Design review of a minibinder against a Burkholderiaceae DUF4189 protein

The target was a DUF4189 domain-containing protein from Burkholderiaceae, and the sequence used may represent a single domain of it.

Target sequence: MKWLAFLGTMIFAQAAFAQCAPGIPSAGNSGCIPPDRSNSPYYQGGQQTAPPPAVWADRWGAVVVDGKTGQAGLVTGRASRQDAIDAATHDCEKFGSAHCKLQLAYHNQCVAIGWGQDRFNTSSAPSLQEAESDAMNGCNRIATGCKIAYSACSFAERVR

The starting design was a 64-residue minibinder: MKITSNTRFSNKDGEISRYYSEDGLVVYEFDINGETFTLSVDEDNEEAQELADEFFEAIKELLQ

Folding the sequences together gives this model.
């Protein structure tokens, strides 16, 4: 593997030295200007390609619940899974809950909590409608009086 | 007081869930591209639950 890289380097080195004299690459000599520069007489409009691809960053959410008190900690838009868990746990603990447990950490999905009598379902899915439907269905299988207590999405964010 | 929880993740490739059984088990169900399997651990066994939760999270990431 390393030897193949050296062969490629030697080929480029030969071409580079043939174009410009060392130490005087563009000192008033337009013929020494590489063709990829806009002031080169050989410039071809930057061999224009598509714009650079968008850069996306995952954004994390988490649901943390204390099953003894019913307190929840809820976050979205976090930079990492662990940051989301830590923030949701802190949010769950802010009123003194001592048994906050992670229910779900997620990214590029939506979450919903179906909350009924003494029971709840946490569901994530690709869309909010699916997450809410799944949470209600899951809650209705195990509880009465189910309602959507929370729903949110944490989709990737364009960071350029 | 105890509030019992169920957790579910789904997408186009499958669904996974975790719930508590009447027999004192934590049950994990996996349906991945039509293939299903289940594992169970005692709810009193925290070490086994931590390992099962880690496996649940790993499968969730593979589905995304």
């Amino acid at each position: 593997m390393k030897w193949l890289a050296f062969l490629g380097t030697m080929i480029f080195a030969q071409a580079a030295f043939a174009q410009c004299a060392p130490g005087i690459p563009s000192a008033g000599n337009s013929g020494c200007i590489p063709p990829d520069r806009s002031n080169s007489p050989y410039y071809q409009g930057g061999q224009q390609t598509a714009p650079p691809p968008a850069v996306w960053a995952d954004r994390w959410g988490a649901v943390v619940v204390d099953g003894k008190t019913g307190q929840a900690g809820l976050v979205t838009g976090r930079a990492s899974r662990q940051d989301a868990i830590d923030a949701a746990t802190h949010d769950c603990e802010k009123f003194g809950s001592a048994h906050c447990k992670l229910q779900l950490a997620y990214h590029n999905q939506c979450v919903a909590i179906g909350w009924g009598q003494d029971r709840f379902n946490t569901s994530s899915a690709p869309s909010l409608q699916e997450a809410e439907s799944d949470a209600m269905n899951g809650c209705n299988r195990i509880a009465t009086g189910c309602k959507i207590a929370y729903s949110a999405c944490s989709f990737a964010e364009r960071v350029r | 007081m105890k509030i019992t929880s169920n957790t579910r993740f789904s997408n186009k490739d499958g669904e996974i869930s975790r719930y508590y059984s009447e027999d004192g088990l934590v049950v994990y169900e996996f349906d991945i591209n039509g293939e299903t399997f289940t594992l169970s651990v005692d709810e009193d066994n925290e070490e086994a639950q931590e390992l099962a939760d880690e496996f649940f999270e790993a499968i969730k990431e593979l589905l995304q």

The site centred on the target strand running from Arg119 to Ala125, which paired with the binder's first strand through backbone hydrogen bonds. The target's Gly67 and Trp115 met the binder's N-terminal loop, while its Arg81 and the stretch from Gln103 to His107 faced the binder's helix and tail. A target helix carrying Asp134 and Arg141 bordered the site.

All structures and binding outcomes here were computed by a model, and none was measured. Each mutant was made from, and compared with, the best design up to that point, called the template.

The first mutant was S10T. The binder's Ser10, in the pairing strand, hydrogen bonded to the target's Gln109, Ser124 and Asp134. When this change went into the binder, predicted affinity fell. Threonine kept all those bonds, but the binder's Arg8 now lay near the target's Arg141. Repulsion between them may have contributed, though the contacts offered no firm explanation.

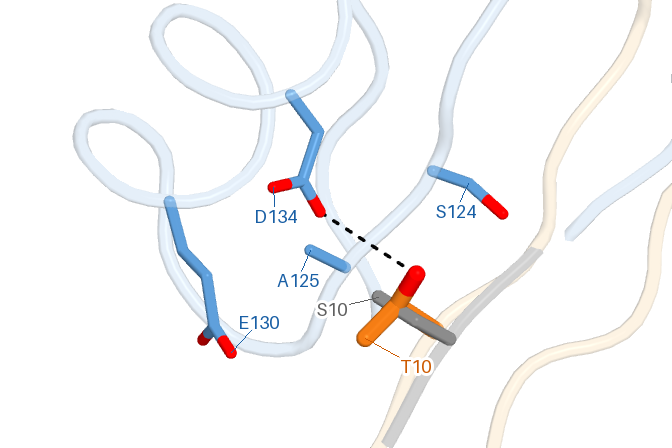
S10T, with the old side chain in gray, the new one in orange, and target residues including Ser124 and Asp134 in blue. In every panel, a dashed line is a polar contact in that particular model; some don't hold up in repeat predictions, and the text doesn't count them.

The next mutant combined K2E, F9L and Q64D. In the binder, Lys2 grazed the target's Gly67 and Asp118, Phe9 rested on its Gln109, and the terminal Gln64 packed and hydrogen bonded with its His107. For this set, the model expected binding to fall sharply. It could not place the binder reliably, so there were no new contacts to read and no single change could be blamed.

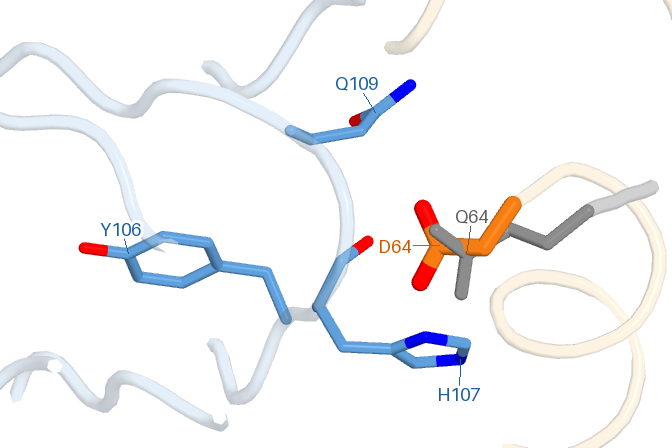
Q64D overlaid on the earlier pose, beside the target's Tyr106, His107 and Gln109.

N45D altered a binder loop residue that made no lasting contact with the target. For this mutant, predicted affinity held steady. The aspartate also stayed clear of the target, which probably explained the tolerance. A hydrogen bond appeared between the binder's Tyr20 and the target's Lys101, but the change was not kept.

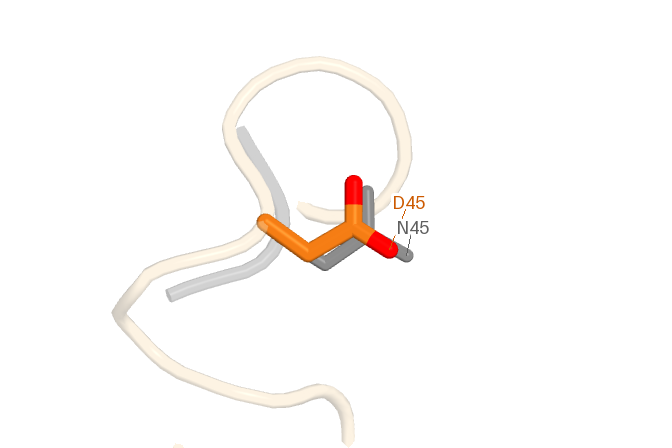
N45D, with no target residue near enough to be drawn.

S5D replaced a serine in the pairing strand that hydrogen bonded to the target's Gln103 and lay against its Phe120. The model's output was severely impaired binding, with no dependable arrangement of the complex. A carboxylate is costly to remove from water, and tucking one beside an aromatic ring was a likely source of trouble.

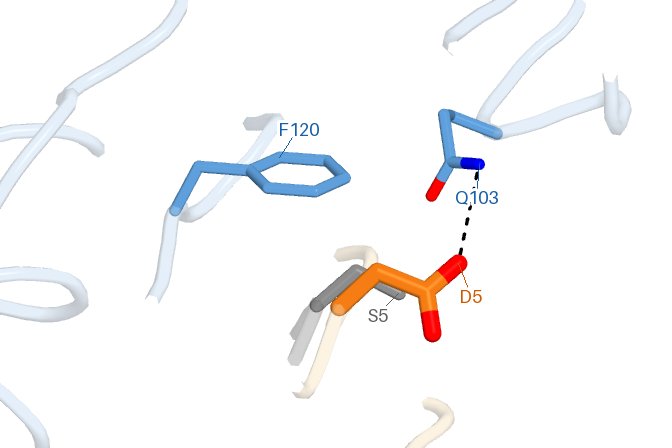
S5D beside the target's Gln103 and Phe120.

S5V, E15M and E61R came together. Besides the same serine, they replaced the binder's Glu15, which had no regular target partner, and its helix residue Glu61, which hydrogen bonded to the target's His107. With these changes in the binder, predicted affinity dropped steeply. The model found no convincing fit. Two existing hydrogen bonds were at stake, but their effects could not be separated.

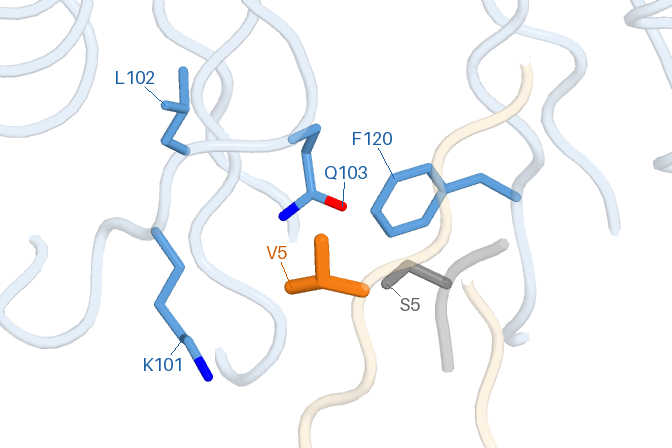
S5V overlaid on the earlier pose, near the target's Leu102, Gln103 and Phe120.

Q64R changed only the binder's terminal glutamine, which bonded to both the backbone and the side chain of the target's His107. For this change, the model expected a large loss of binding, and it could no longer position the binder with confidence. Arginine is longer and charged, and its side chain cannot accept hydrogen bonds as an amide does, so it may have been a poor match for that edge of the site.

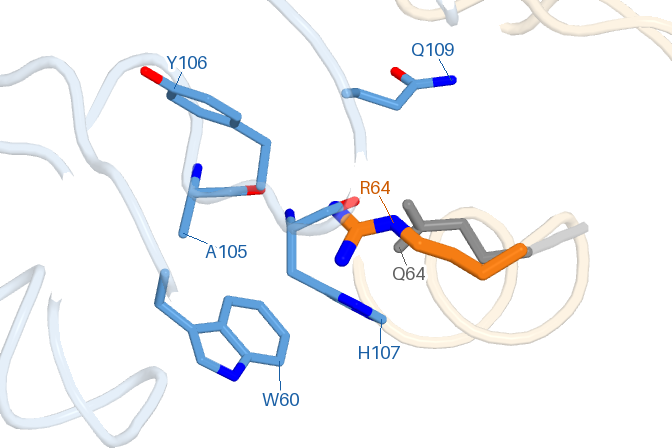
Q64R overlaid on the earlier pose, with the target's Trp60, Tyr106, His107 and Gln109.

Another mutant carried N6H, R8N and E61Q. The binder's Asn6 and Arg8 paired with the target backbone from Phe120 to Ser124. Asn6 also touched the target's Asn121 and Ile142, Arg8 formed a salt bridge with its Asp134, and Glu61 bonded to its His107. For this mutant, computed affinity declined greatly. No trustworthy complex emerged. Altering neighbouring side chains along the paired strand could have unsettled it, although the helix change might also have mattered.

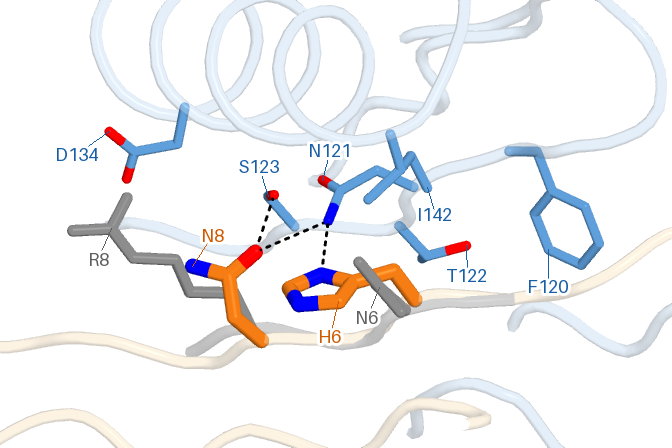
R8N and N6H near the target's Asn121, Ser123, Asp134 and Ile142.

F9V shortened the binder's strand residue that rested on the target's Gln109. The model's output was improved binding, and this mutant became the template. Valine packed against the target's Leu104 instead. The binder's Leu63 backbone now bonded to the target's Gln109, and its Tyr20 to Lys101. Its Gln64 gained packing on the target's Tyr106 while giving up the bond to the His107 side chain. Valine suits strands and had found a nonpolar partner, and removing the ring probably let the binder's tail settle closer.

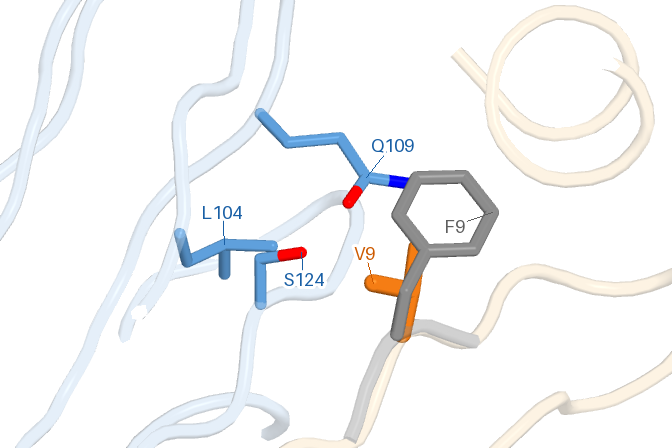
F9V with the target's Leu104, Gln109 and Ser124.

N11R changed the end of the pairing strand, where the binder's asparagine lay on the target's Pro126. When arginine went in, predicted affinity fell a long way. It hydrogen bonded to the target's Gln109 and Ser124 backbone, and the binder's Glu15 gained a salt bridge with the target's Arg141. However, the binder's Arg8 lost its backbone pairing with Ser124. The new bonds seemed to come at the expense of a regular strand.

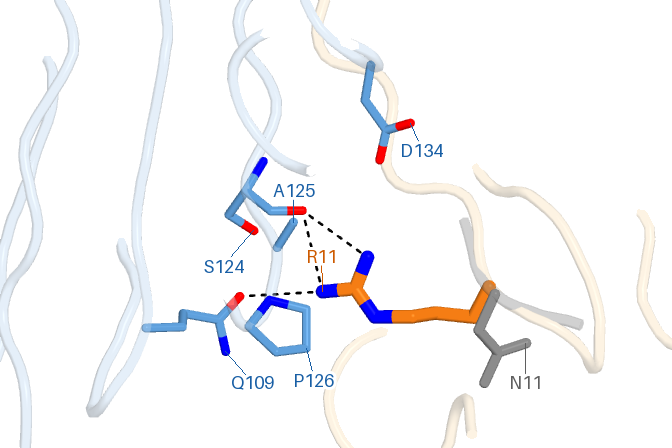
N11R with the old binder overlaid on the new pose, near the target's Gln109, Ser124 and Pro126.

R8Q, S10V and N11D were then combined. The binder's Arg8 packed on the target's Ser123 and Asp134, Ser10 hydrogen bonded to that same aspartate, and Asn11 touched the target's Pro126. For this combination, the model expected much weaker binding. Backbone pairing survived and the binder's Asp11 bonded to the target's Gln109, but neither position 8 nor position 10 engaged Asp134 any longer. Leaving that carboxylate unpartnered was a plausible cost, as was the lost bond from the binder's Leu63 to Gln109.

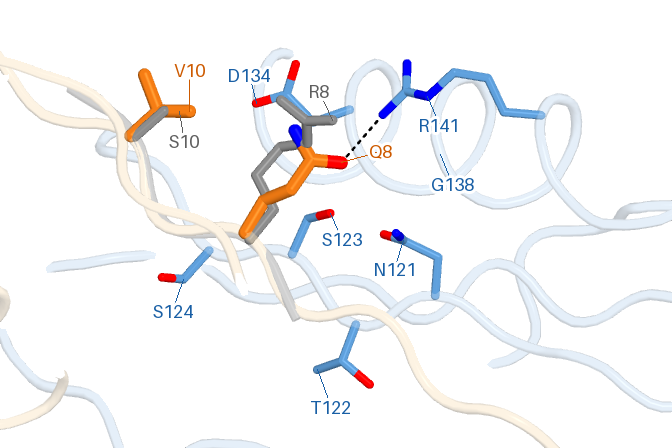
R8Q and S10V with the target's Ser123, Ser124, Asp134 and Arg141.

S5F replaced the binder's serine that contacted the target's Gln103 and Phe120. For this mutant, modelled affinity declined. The ring did find a place, against the target's Val65, Gly67, Gln103 and Phe120, but the hydrogen bond was gone. The added packing apparently did not repay the cost of accommodating a large side chain there.

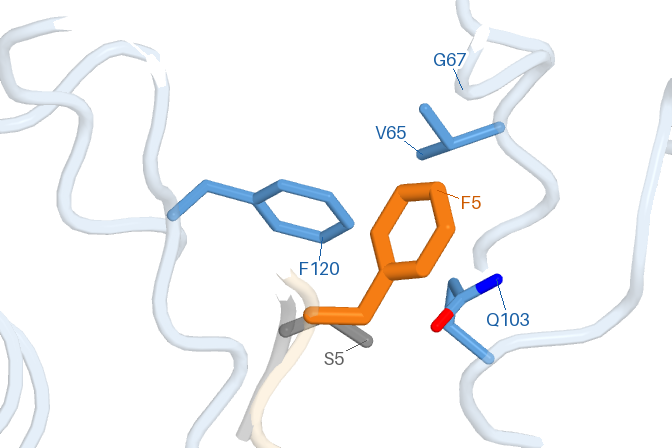
S5F among the target's Val65, Gly67, Gln103 and Phe120.

The following mutant had R8S, S10R and Q64L. The binder's Arg8 and Ser10 both contacted the target's Asp134, while Gln64 lay on its Tyr106, His107 and Gln109 and bonded to the His107 backbone. The model's output was impaired binding. The binder's Arg10 formed a salt bridge with Asp134, and Ser8 bonded to the target's Ser123. Leu64 lost the backbone bond and the Tyr106 contact, and the binder's Glu15 came close to the similarly charged Asp134. Together these costs may have outweighed the salt bridge.

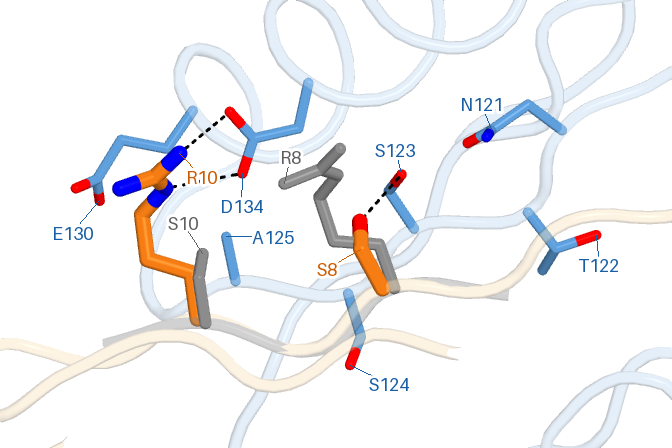
R8S and S10R with the target's Ser123, Ala125, Glu130 and Asp134.

K2N, S5G and S10T were tested together. The binder's Lys2 had no consistent contact in this template, Ser5 touched the target's Gln103 and Phe120, and Ser10 bonded to its Gln109, Ser124 and Asp134. When these changes went into the binder, predicted affinity rose greatly, and all were carried forward.

The binder's Asn2 only brushed the target's Gly67 and Asp118, and Gly5 made little contact with Gln103 and Phe120. Thr10 traded the Asp134 bond for packing on the target's Ala125, and the binder's Met1 settled onto the target's Lys68 and Thr69. Glycine may have let the strand sit closer, but no change was isolated. S10T alone had lowered predicted binding on the starting design, so it either depended on context or was carried by its companions.

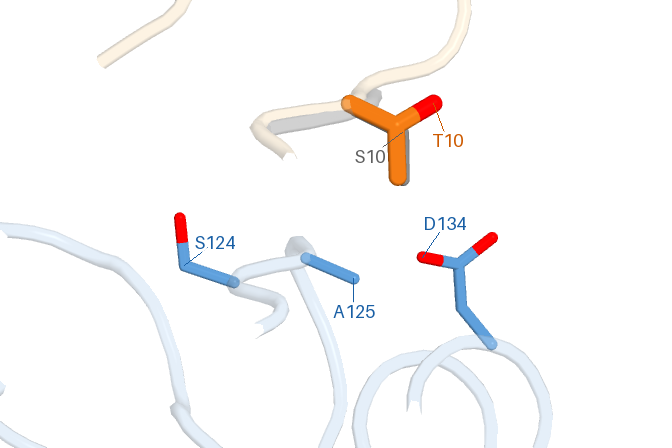
S10T beside the target's Ser124, Ala125 and Asp134.

I3H, T10W and Q64Y brought larger rings to separate parts of the interface. The binder's Ile3 nestled among the target's Gly67, Trp115 and Asp118 to Phe120. Thr10 bonded to the target's Gln109 and Ser124 and touched Ala125, and Gln64 bonded to its His107 backbone. For this set, the model expected binding to fall heavily.

The binder's His3 added hydrogen bonds around the target's Trp115, Trp10 reached its Pro126, Glu130 and Asp134, and Tyr64 bonded to its Ser124. Yet the bonds from position 10 to Gln109 and from position 64 to His107 vanished, as did the packing of the binder's Val9 on the target's Leu104. The rings probably disturbed the existing fit, and burying a polar histidine may have added to the cost.

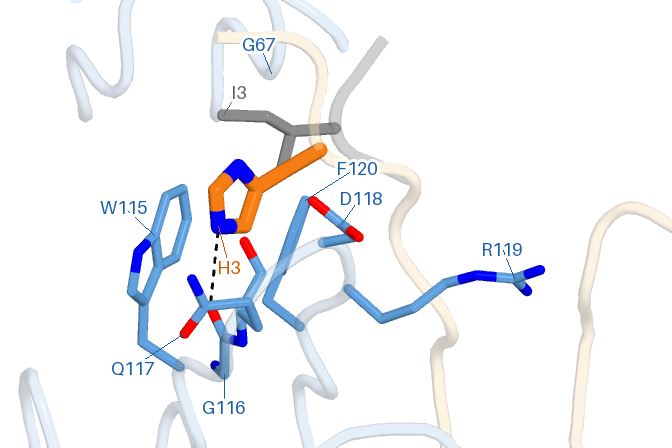
I3H with the target's Gly67, Trp115, Asp118 and Phe120.

G5V, T10A and E47D formed another mutant. The binder's Gly5 lightly touched the target's Gln103 and Phe120, Thr10 paired with its Ser124 and packed on Ala125, and Glu47 sat in the binder's helix without a stable target contact. For this mutant, predicted affinity declined sharply, and the binder's placement became uncertain. Both mutants with valine at position 5 had now ended this way, which cast suspicion on its branched side chain, although it was never tested alone.

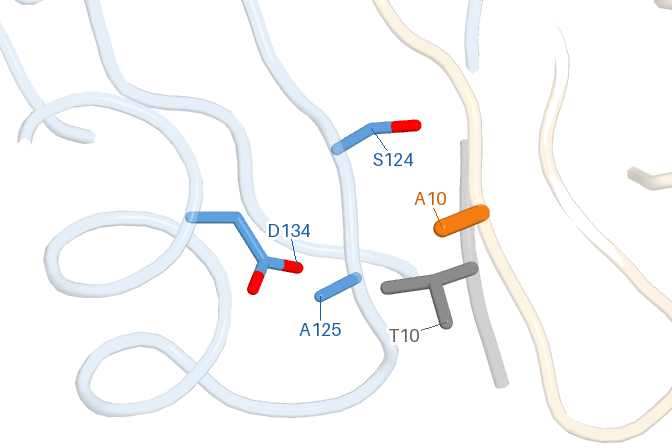
T10A near the target's Ser124, Ala125 and Asp134.

M1K, N11G and K60A were applied together. The binder's Met1 rested on the target's Lys68 and Thr69, Asn11 touched its Pro126, and Lys60 packed on its Leu104 and bonded to the Ala105 backbone. The model's output was improved binding, and this mutant became the template.

The binder's Lys1 still touched the target's Lys68, while Gly11 and Ala60 made only faint contact. Elsewhere in the binder, Thr10 bonded to the target's Asp134 as Arg8 lost its salt bridge there, Glu61 moved from the target's His107 to its Trp60, and Gln64 picked up the bond to Ala105. Trimming side chains may have eased the fit, and removing Lys60 took a positive charge away from the target's Arg81, but the gain belonged to the group.

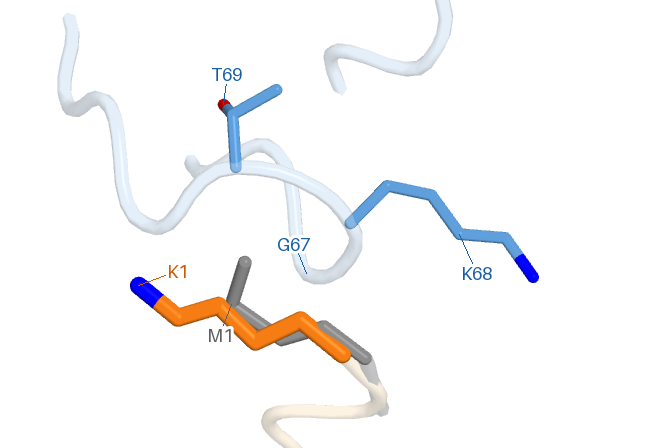
M1K beside the target's Gly67, Lys68 and Thr69.

K1E reversed the charge of the binder's first residue, which lay against the target's Lys68. With glutamate in place, predicted affinity held. It only skimmed the target's Gly67 and Lys68, while the binder's Asn2 gained a hydrogen bond to that lysine. The chain end was probably too exposed for its charge to matter much, and the change was not kept.

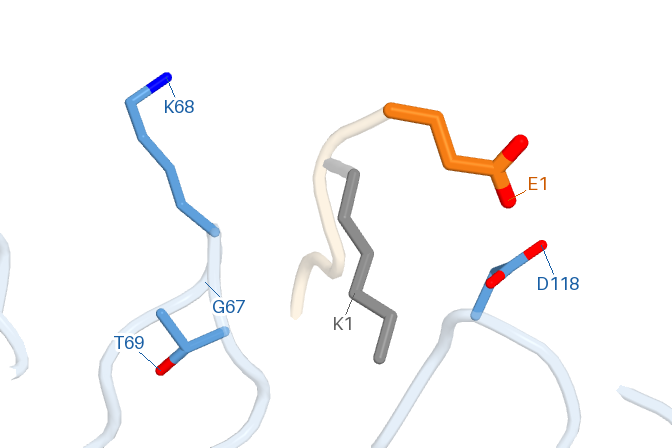
K1E with the target's Gly67, Lys68, Thr69 and Asp118.

The best design overall carried M1K, K2N, S5G, F9V, S10T, N11G and K60A. It was predicted to bind far better than the starting design, and its interface was modelled with confidence.

Final sequence: KNITGNTRVTGKDGEISRYYSEDGLVVYEFDINGETFTLSVDEDNEEAQELADEFFEAIAELLQ

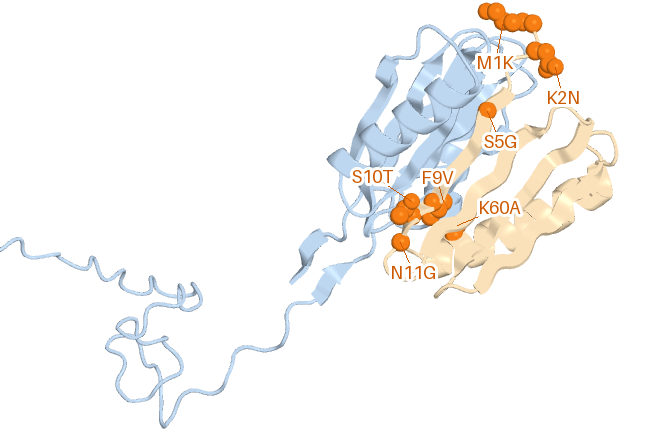
The final complex, with the target in pale blue, the binder in pale orange, and side chains that differ from the start as orange spheres.

Against this target, the predictions favored an unbroken backbone pairing of binder positions 4, 6, 8 and 10 with the target's Asp118, Phe120, Thr122 and Ser124. Around that strand, they favored a compact nonpolar residue at position 9, with valine facing the target's Leu104. The best design also kept isoleucine at position 3 against the target's Trp115 and Phe120, a hydroxyl at position 10 for its Asp134, and glutamate at position 57 for its Arg81. Glutamine at position 64 bonded to the target's Ala105 and His107 backbone. Very small residues were favored at positions 5, 11 and 60, though only as parts of combined changes, while positions 1 and 45 tolerated a change of charge.

The predictions disfavored aspartate or phenylalanine at position 5 and arginine at position 11 or 64, and less certainly valine at position 5 and the combined larger rings at positions 3, 10 and 64. Extra contacts did not improve predicted binding when they came with a loss of strand pairing or of the tail's hydrogen bonds.